Q: The target is a bacterial nucleoside diphosphate kinase, with this sequence: MERTLGILKPDCLRRRLMGKVINRLEDEGFAFVNGMIKHLTQKEAEGFYYVHKDRSFFDDLVEFMTSGPVFIMLLERENAIAKLREVIGATDPAQAAPGTIRREWAESKQNNLIHASDSLENAKFEIKYFFSNKSGS

The starting binder is a nanobody, numbered sequentially along its chain: QVQLVQSGGGLVQAGGSLRLSCAASVRDFSDYVLGWYRQAPGKQRELVADISRKGRTAYADSGKGRFTISRDNAKNTVYLQMNRLKPEDTAVYYCHADLGFFDGSGAWGQGTQVTVSS

Predicted starting complex, target first:
């Protein structure tokens, strides 16, 4: 069994798509090990995206991810990292495969509903960031 | 699918200039974050500069003040102007295009060798 981190982004919750996405993930065999609804502070979003702190898009990313509540999910499944990314689909909804979450519901390349860890190393960091017993100050 | 074709590299004397180009085969080029990376022998690939879809730029310290990234959305092309080149700038340079802030779905160009002789 492999673990990965998913985040339903502020656009997903604002549009009330959370239930539809959760249902789809359960249908694909994901177990929800943990989860929380959270309105990220600027400091929390900046820390999560620290690898991007020197990138041209960093401020826009932090502004988006702090624009409303998110749902942070610790998920478990065989091949969880690759499978979650397959199920959510390509970043561009018009190019996402039929039946993927983004093809079915995403509005744009930027407002694309869901984050998924892209590697085992990043999954470990992301899980620890939100689900460790010690949070940063 | 995004395909990136690079041009512009080569051999140049220290203090000289080069302009790298990267043409993208995409619809909606203006939605992409574009970047230039480099990899010297025995080193990890490192970001040199990027430019957001809104046109904001960021530069690594190694090229700040000497390198300029720009984009031409009408030509689907991103550029890296490199001035006052140093031997330490010798590397293979790669362009990169990414749609998502954090999605990791980007594409890479084929690479262009830049060699700066003293």
């Amino acid at each position: 069994m492999e673990r990965t981190l998913g985040i339903l982004k502020p656009d997903c919750l604002r549009r009330r798509l959370m239930g539809k996405v959760i249902n789809r993930l359960e249908d694909e065999g994901f177990a929800f090990v943990n989860g929380m609804i959270k309105h990220l502070t600027q400091k929390e979003a900046e820390g999560f995206y620290y690898v991007h702190k020197d990138r041209s898009f960093f401020d826009d990313l932090v502004e988006f991810m702090t624009s409303g509540p998110v749902f942070i999910m610790l998920l478990e499944r065989e091949n969880a990292i690759a499978k979650l990314r397959e199920v959510i689909g390509a970043t561009d909804p018009a190019q996402a495969a039929p039946g993927t979450i983004r093809r079915e519901w995403a509005e744009s390349k930027q407002n694309n509903l869901i984050h998924a860890s892209d590697s085992l190393e990043n999954a470990k960091f992301e899980i620890k960031y939100f689900f460790s017993n010690k949070s940063g100050s | 699918q995004v395909q990136l074709v690079q041009s512009g590299g080569g051999l140049v004397q220290a203090g000289g200039s080069l302009r790298l180009s990267c043409a993208a085969s995409v619809r909606d080029f203006s939605d992409y974050v574009l970047g230039w990376y480099r990899q010297a022998p025995g080193k990890q690939r490192e970001l040199v500069a990027d430019i957001s879809r809104k046109g904001r730029t960021a530069y690594a310290d190694s090229g700040k003040g000497r390198f300029t990234i720009s984009r031409d959305n009408a030509k689907n092309t991103v550029y890296l102007q490199m001035n006052r080149l140093k031997p330490e700038d010798t590397a293979v340079y790669y362009c990169h295009a990414d749609l998502g802030f954090f999605d990791g779905s980007g594409a890479w160009g084929q690479g262009t060798q830049v060699t700066v002789s003293s």

A: All structures and binding effects discussed here are computed, and none has been measured.

Q: The first candidate is L99P, in the binder's CDR3, where the leucine rests against target T91 and K109. Is predicted binding enhanced?

A: Yes, enhanced, and this becomes the parent sequence for further edits. Proline touches the same residues, so the contacts don't explain the gain. Its ring restricts the backbone, which may help hold the loop in a suitable shape.

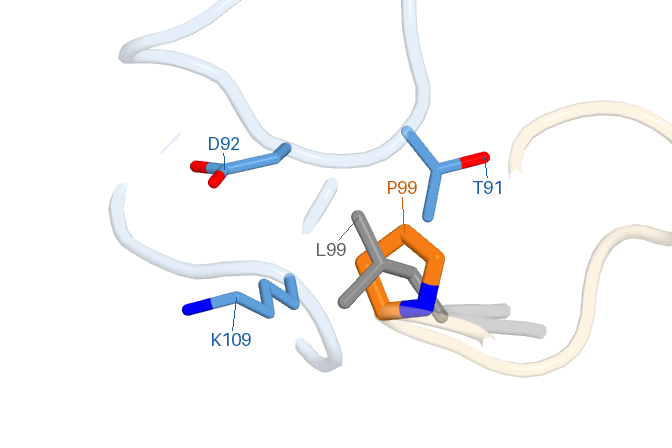
L99P beside target T91, D92 and K109, with the old side chain gray, the new one orange and target residues blue. Only one of the repeated predictions is pictured each time, with dashes for its possible hydrogen bonds; the text counts only contacts that most of the models share.

Q: I only have budget for edits predicted to improve binding. Does S105D qualify? This CDR3 serine hydrogen-bonds to target T91.

A: It qualifies; predicted binding goes up, and D105 joins the parent sequence. Aspartate keeps that bond and also reaches the backbone of T91. A carboxylate is a good hydrogen-bond acceptor, and probably anchors the loop more firmly.

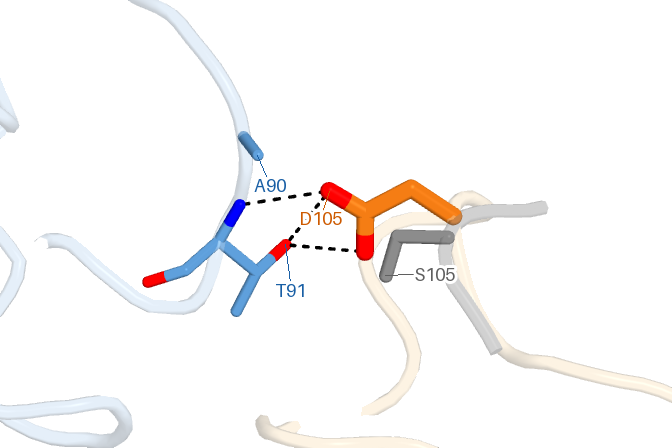
S105D with target A90 and T91.

Q: In CDR3, F102 lies against target H52 and F57. Does F102G give the target a stronger predicted partner than the parent sequence?

A: No, a weaker one. Glycine only grazes those residues, and binder D31 and R53 lose hold of target Q110. Removing the aromatic ring probably costs more than is recovered by a new salt bridge from binder D98 to target R55.

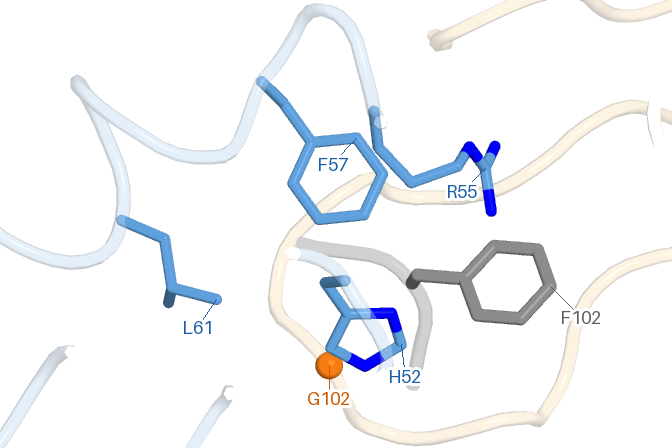
F102G among target H52, R55, F57 and L61.

Q: Binder P99 touches target T91 and K109, and its backbone hydrogen-bonds to Q110. Does P99E enhance modelled binding?

A: No, it is greatly diminished. Glutamate still touches T91 and K109, but loses the backbone bond and brings a negative charge close to target D92. Repulsion, together with the loss of proline's rigidity, is the likely cause.

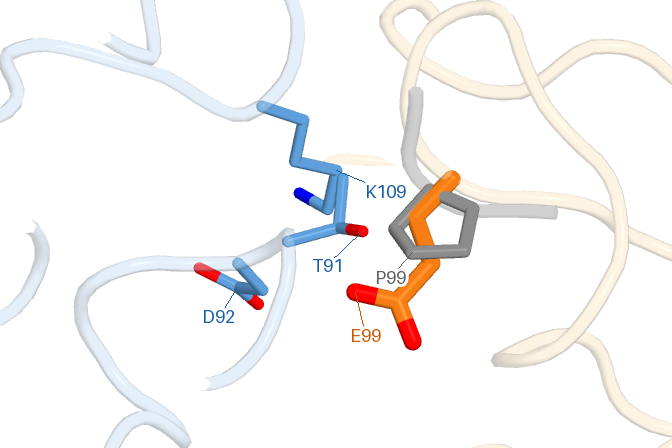
P99E near target T91, D92 and K109.

Q: Next come F101Y, F102H and D103K together in CDR3. On the target, F101 contacts F57, D60, L61, F64 and Q110; F102 meets H52 and F57; and D103 bonds to R85, T91, R102 and N112. Does this candidate earn a place in my budget?

A: It doesn't; predicted binding falls sharply. No reliable bound arrangement emerges, so new contacts can't be described. Placing lysine where aspartate paired with an arginine is a plausible problem, but the three effects can't be separated.

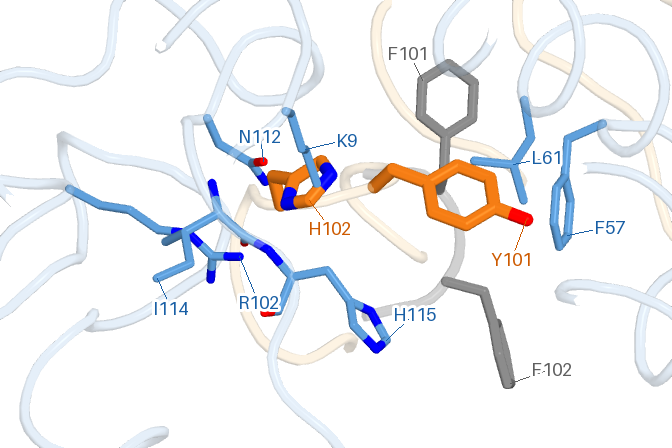
F101Y and F102H, laid onto the earlier design's pose, near target F57, L61, R102, N112 and H115.

Q: What about I51R in CDR2, with G104L and D105T in CDR3? I51 skims target S56, G104 has no lasting contact, and D105 hydrogen-bonds to target T91. Is this predicted to be a stronger partner?

A: No, a much weaker one. R51 still only skims S56, L104 brushes target H52 and R55, and T105 no longer bonds to T91. Binder D28 also loses its salt bridge to target K109. Giving up the T91 anchor may contribute, though no edit is isolated.

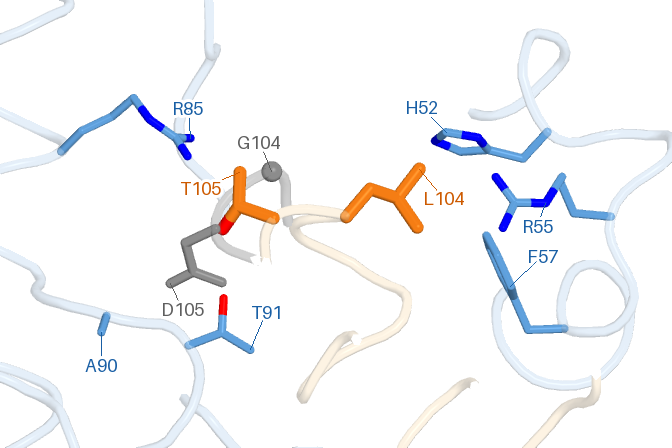
D105T and G104L with target H52, R55, F57, R85 and T91.

Q: In CDR1, Y32 leans on target K109. Is expected binding enhanced by Y32M?

A: No, diminished. Methionine makes no persistent contact with the target. A flat aromatic ring probably supports lysine's long side chain better than a flexible methionine does.

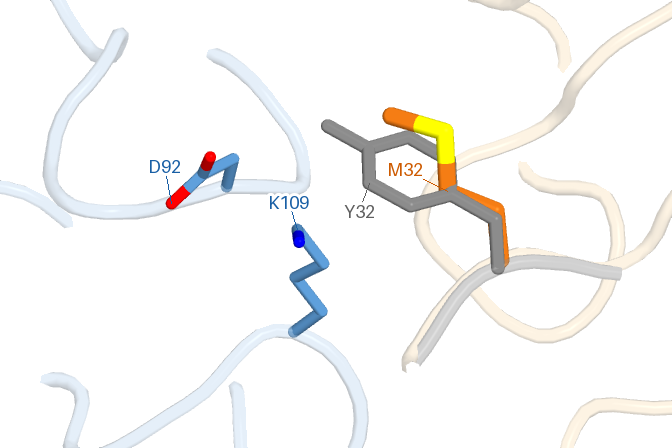
Y32M beside target D92 and K109.

Q: The next candidate combines S52A, P99R and F102Y. In CDR2, S52 touches target S56 and F57, with a backbone bond to S56. P99 contacts target T91, K109 and Q110, while F102 meets target H52 and F57. Is it worth budgeting for?

A: It isn't; computed binding drops a long way. Y102 adds contact with target Y49, but A52 loses F57 and R99 scarcely reaches K109. Binder D28 and Y32 also let go of K109. Disruption around that lysine may matter, although no single edit can be blamed.

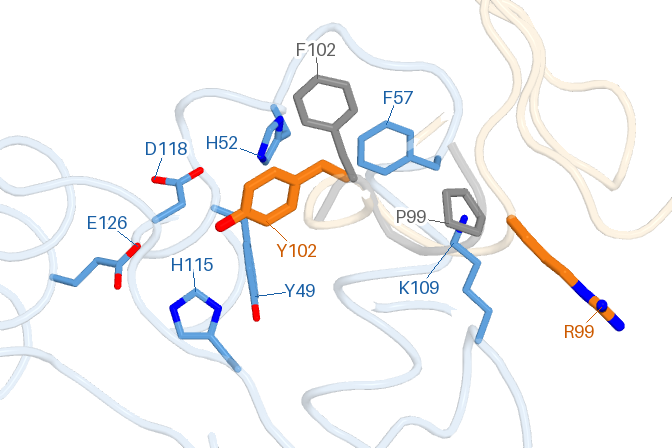
F102Y and P99R with target Y49, H52, F57 and K109.

Q: Now take D50Y, F102S and D105G. In CDR2, D50 forms a salt bridge with target R55 and hydrogen bonds with S56. F102 touches target H52 and F57, and D105 bonds to T91. Does the target get a stronger predicted partner?

A: No, a far weaker one, with no dependable pose. The candidate removes carboxylate anchors at separate sites along with an aromatic contact, which may simply be too much at once.

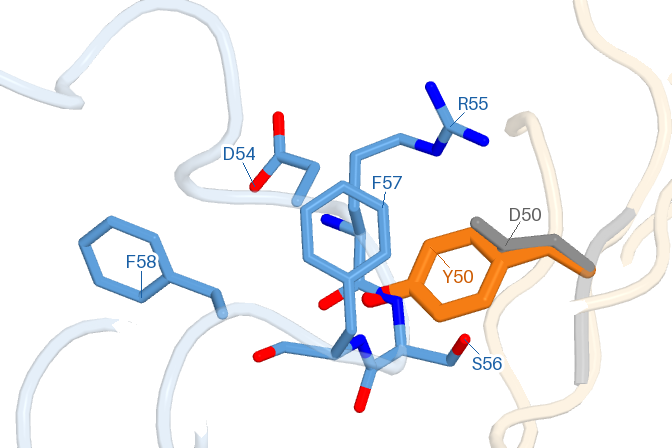
D50Y, laid onto the earlier design's pose, near target D54, R55, S56 and F57.

Q: Do D31T and Y32W in CDR1, plus G100V in CDR3, enhance predicted binding? D31 has a salt bridge to target K109 and a backbone bond to Q110, Y32 rests on K109, and G100 lightly touches T91 and K109.

A: No, it is strongly diminished. Neither T31 nor W32 keeps a steady contact, while V100 meets target F57. New salt bridges appear elsewhere, but they seem not to compensate for CDR1 releasing K109. Each edit's share is unknown.

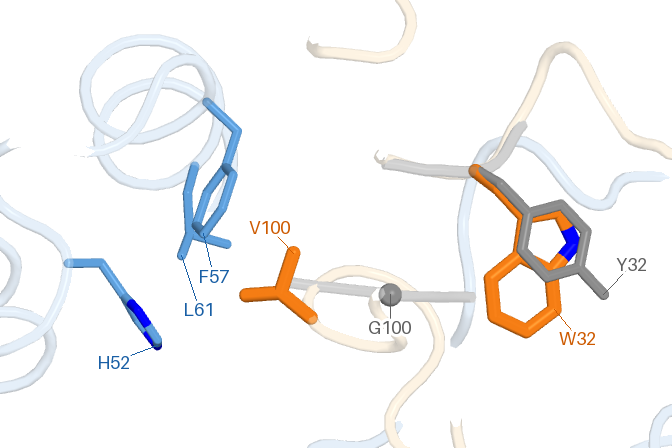
G100V and Y32W, with the old binder laid onto the new pose, near target H52, F57 and L61.

Q: Next are V33T, R56K and F102G, one in each CDR. V33 touches target F57, R56 pairs with target D60, and F102 lies against target H52 and F57. Does this set qualify for my budget?

A: It qualifies; predicted binding goes up, and all three edits enter the parent sequence. T33 and K56 preserve the old contacts, G102 makes only glancing ones, and the backbone of binder F101 gains a hydrogen bond to target H52. Glycine may let the loop settle differently. Yet F102G alone was unfavorable, so the gain seems to depend on one or both of the other edits.

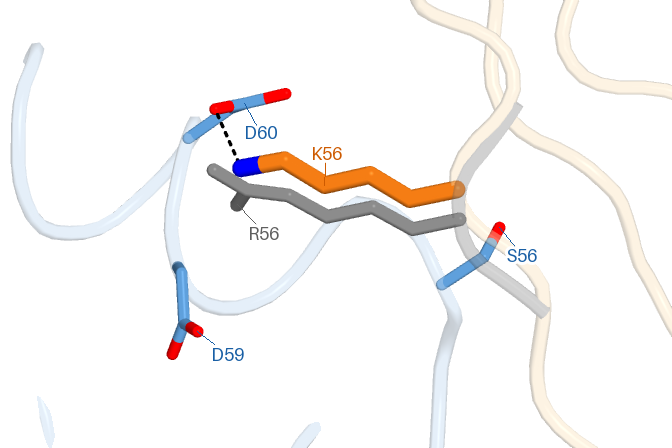
R56K with target S56, D59 and D60.

Q: Binder S52 sits against target S56 and F57, with its backbone bonded to S56. Does S52H make a stronger partner in the predictions?

A: No, a much weaker one. Histidine keeps those contacts, but neighboring binder R53 loses target Q110, and binder K54 no longer rests against D60. The larger side chain probably nudges CDR2 out of position.

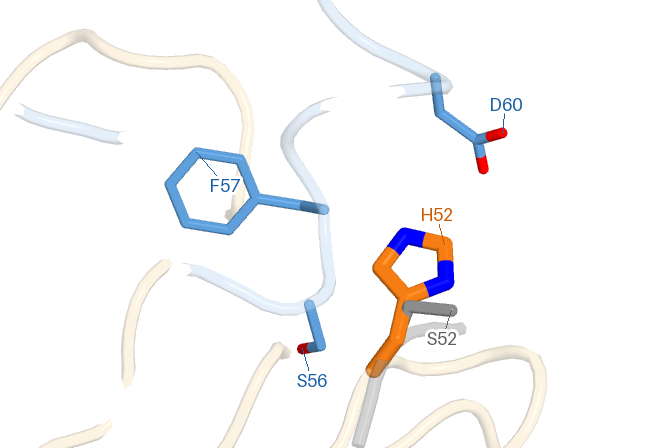
S52H beside target S56, F57 and D60.

Q: Does P99Y enhance modelled binding? The parent's proline lies against target T91 and K109.

A: No, it is essentially unaltered, so proline stays. Tyrosine keeps both contacts, adds target D92 and hydrogen-bonds to Q95. Meanwhile, binder Y32, S52 and R53 lose contact with target K109, F57 and Q110, respectively. The gains and losses appear to cancel.

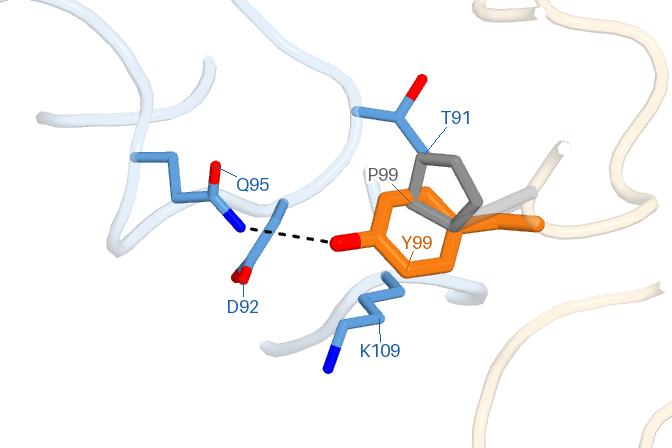
P99Y with target T91, D92, Q95 and K109.

Q: Would T33S, P99L and D105E together merit my budget? T33 touches target F57, P99 touches T91 and K109, and D105 hydrogen-bonds to T91.

A: They wouldn't; predicted binding goes down steeply. All three positions keep their contacts, and E105 even adds a salt bridge to target R85, but binder Y32, S52 and R53 each lose a contact. Undoing the earlier proline gain may be part of it, though the local contacts don't explain so large a drop.

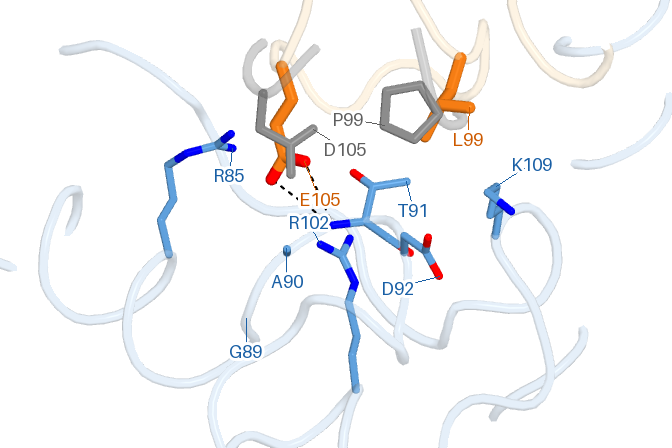
P99L and D105E near target R85, T91, D92 and K109.

Q: Binder G102 only brushes target H52 and F57. Is G102L expected to give a stronger partner?

A: No, a weaker one. Leucine fits against target H52, R55 and F57, but the backbone bond from binder F101 to H52 disappears. In this parent sequence, the loop shape glycine allows may be worth more than the added contact. Since phenylalanine beat glycine earlier, size alone is a poor guide here.

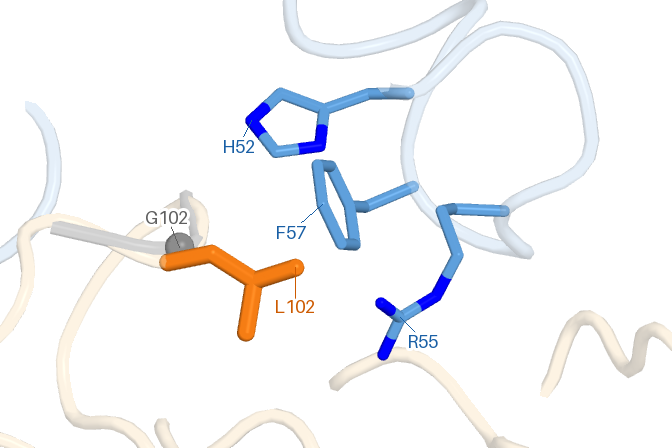
G102L among target H52, R55 and F57.

Q: Binder F101 nestles against target F57, L61 and Q110, and its backbone bonds to H52. Is computed binding enhanced by F101M?

A: No, essentially unaltered, and phenylalanine is retained. Methionine touches target F57, D60 and L61, while binder G102 takes over the backbone bond to H52. This patch seems to need hydrophobic bulk more than an aromatic ring.

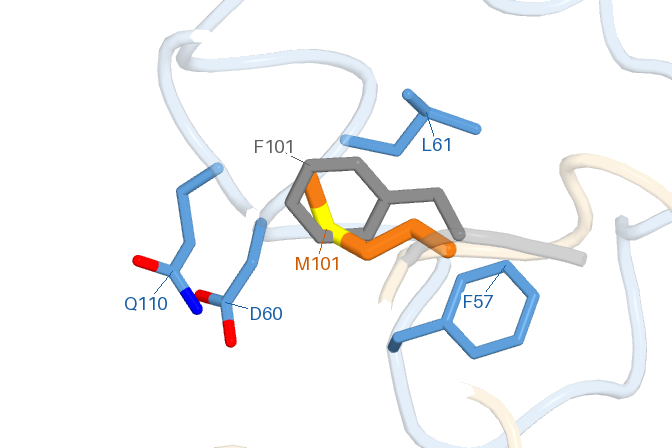
F101M with target F57, D60, L61 and Q110.

Q: Does S52R qualify for my budget? The serine touches target S56 and F57 and makes a backbone bond to S56.

A: It doesn't; predicted binding goes far down. Arginine forms a salt bridge with target D60, but binder K54 loses its own bridge to that residue. The backbone bond to S56 and the F57 contact also go. As with histidine, a large side chain appears to disturb its CDR2 neighbors.

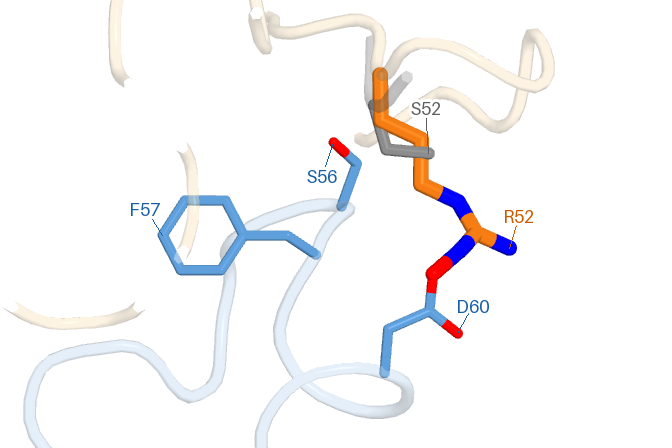
S52R near target S56, F57 and D60.

Q: With P99 resting against target T91 and K109, does P99G give a stronger predicted partner?

A: No, a weaker one. Glycine makes a backbone bond to target Q110 but loses both of proline's contacts, and binder D31 no longer lies snugly against K109. Less contact surface and a floppier loop probably both contribute.

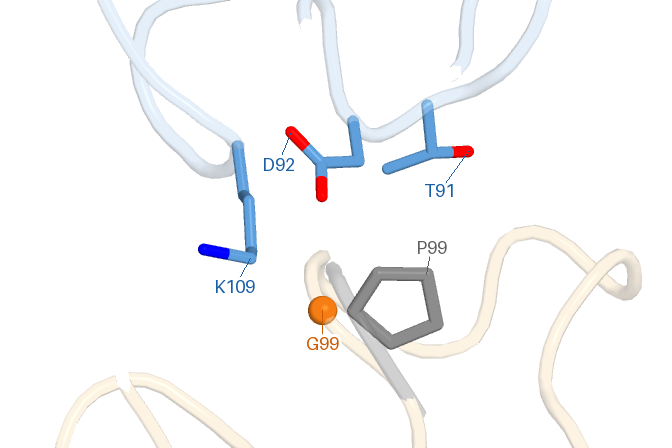
P99G beside target T91, D92 and K109.

Q: Which candidate is best overall?

A: The one carrying V33T, R56K, L99P, F102G and S105D. It is predicted to bind far better than the starting nanobody, with a confidently modelled interface.

Its sequence is: QVQLVQSGGGLVQAGGSLRLSCAASVRDFSDYTLGWYRQAPGKQRELVADISRKGKTAYADSGKGRFTISRDNAKNTVYLQMNRLKPEDTAVYYCHADPGFGDGDGAWGQGTQVTVSS

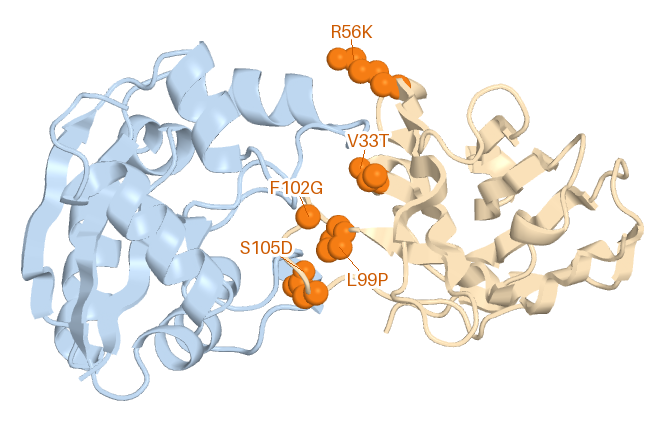
The final complex, with the target pale blue, the binder pale orange and side chains that differ from the start as orange spheres.

Q: What does this target want from a binder?

A: The predictions favor acidic residues at binder 28 and 31 and a tyrosine at 32, gathered around target K109. In CDR2, they favor keeping D50 against target R55 and S56, a small serine at 52, and positive charges at 54 and 56 facing target D60. Several of these contacts persist in the best design without having been tested individually.

In CDR3, they favor proline at 99, with tyrosine about equal, and a sizable hydrophobic residue at 101 against target F57 and L61. Aspartates at 103 and 105 hold the area around target T91. Glycine at 102 is favored only in combination, here alongside T33 and K56.

They argue against bulk at binder 52, negative charge at 99 near target D92, and removing several polar anchors at once. An added contact, even a salt bridge, often brings no predicted gain when it comes at the expense of existing ones.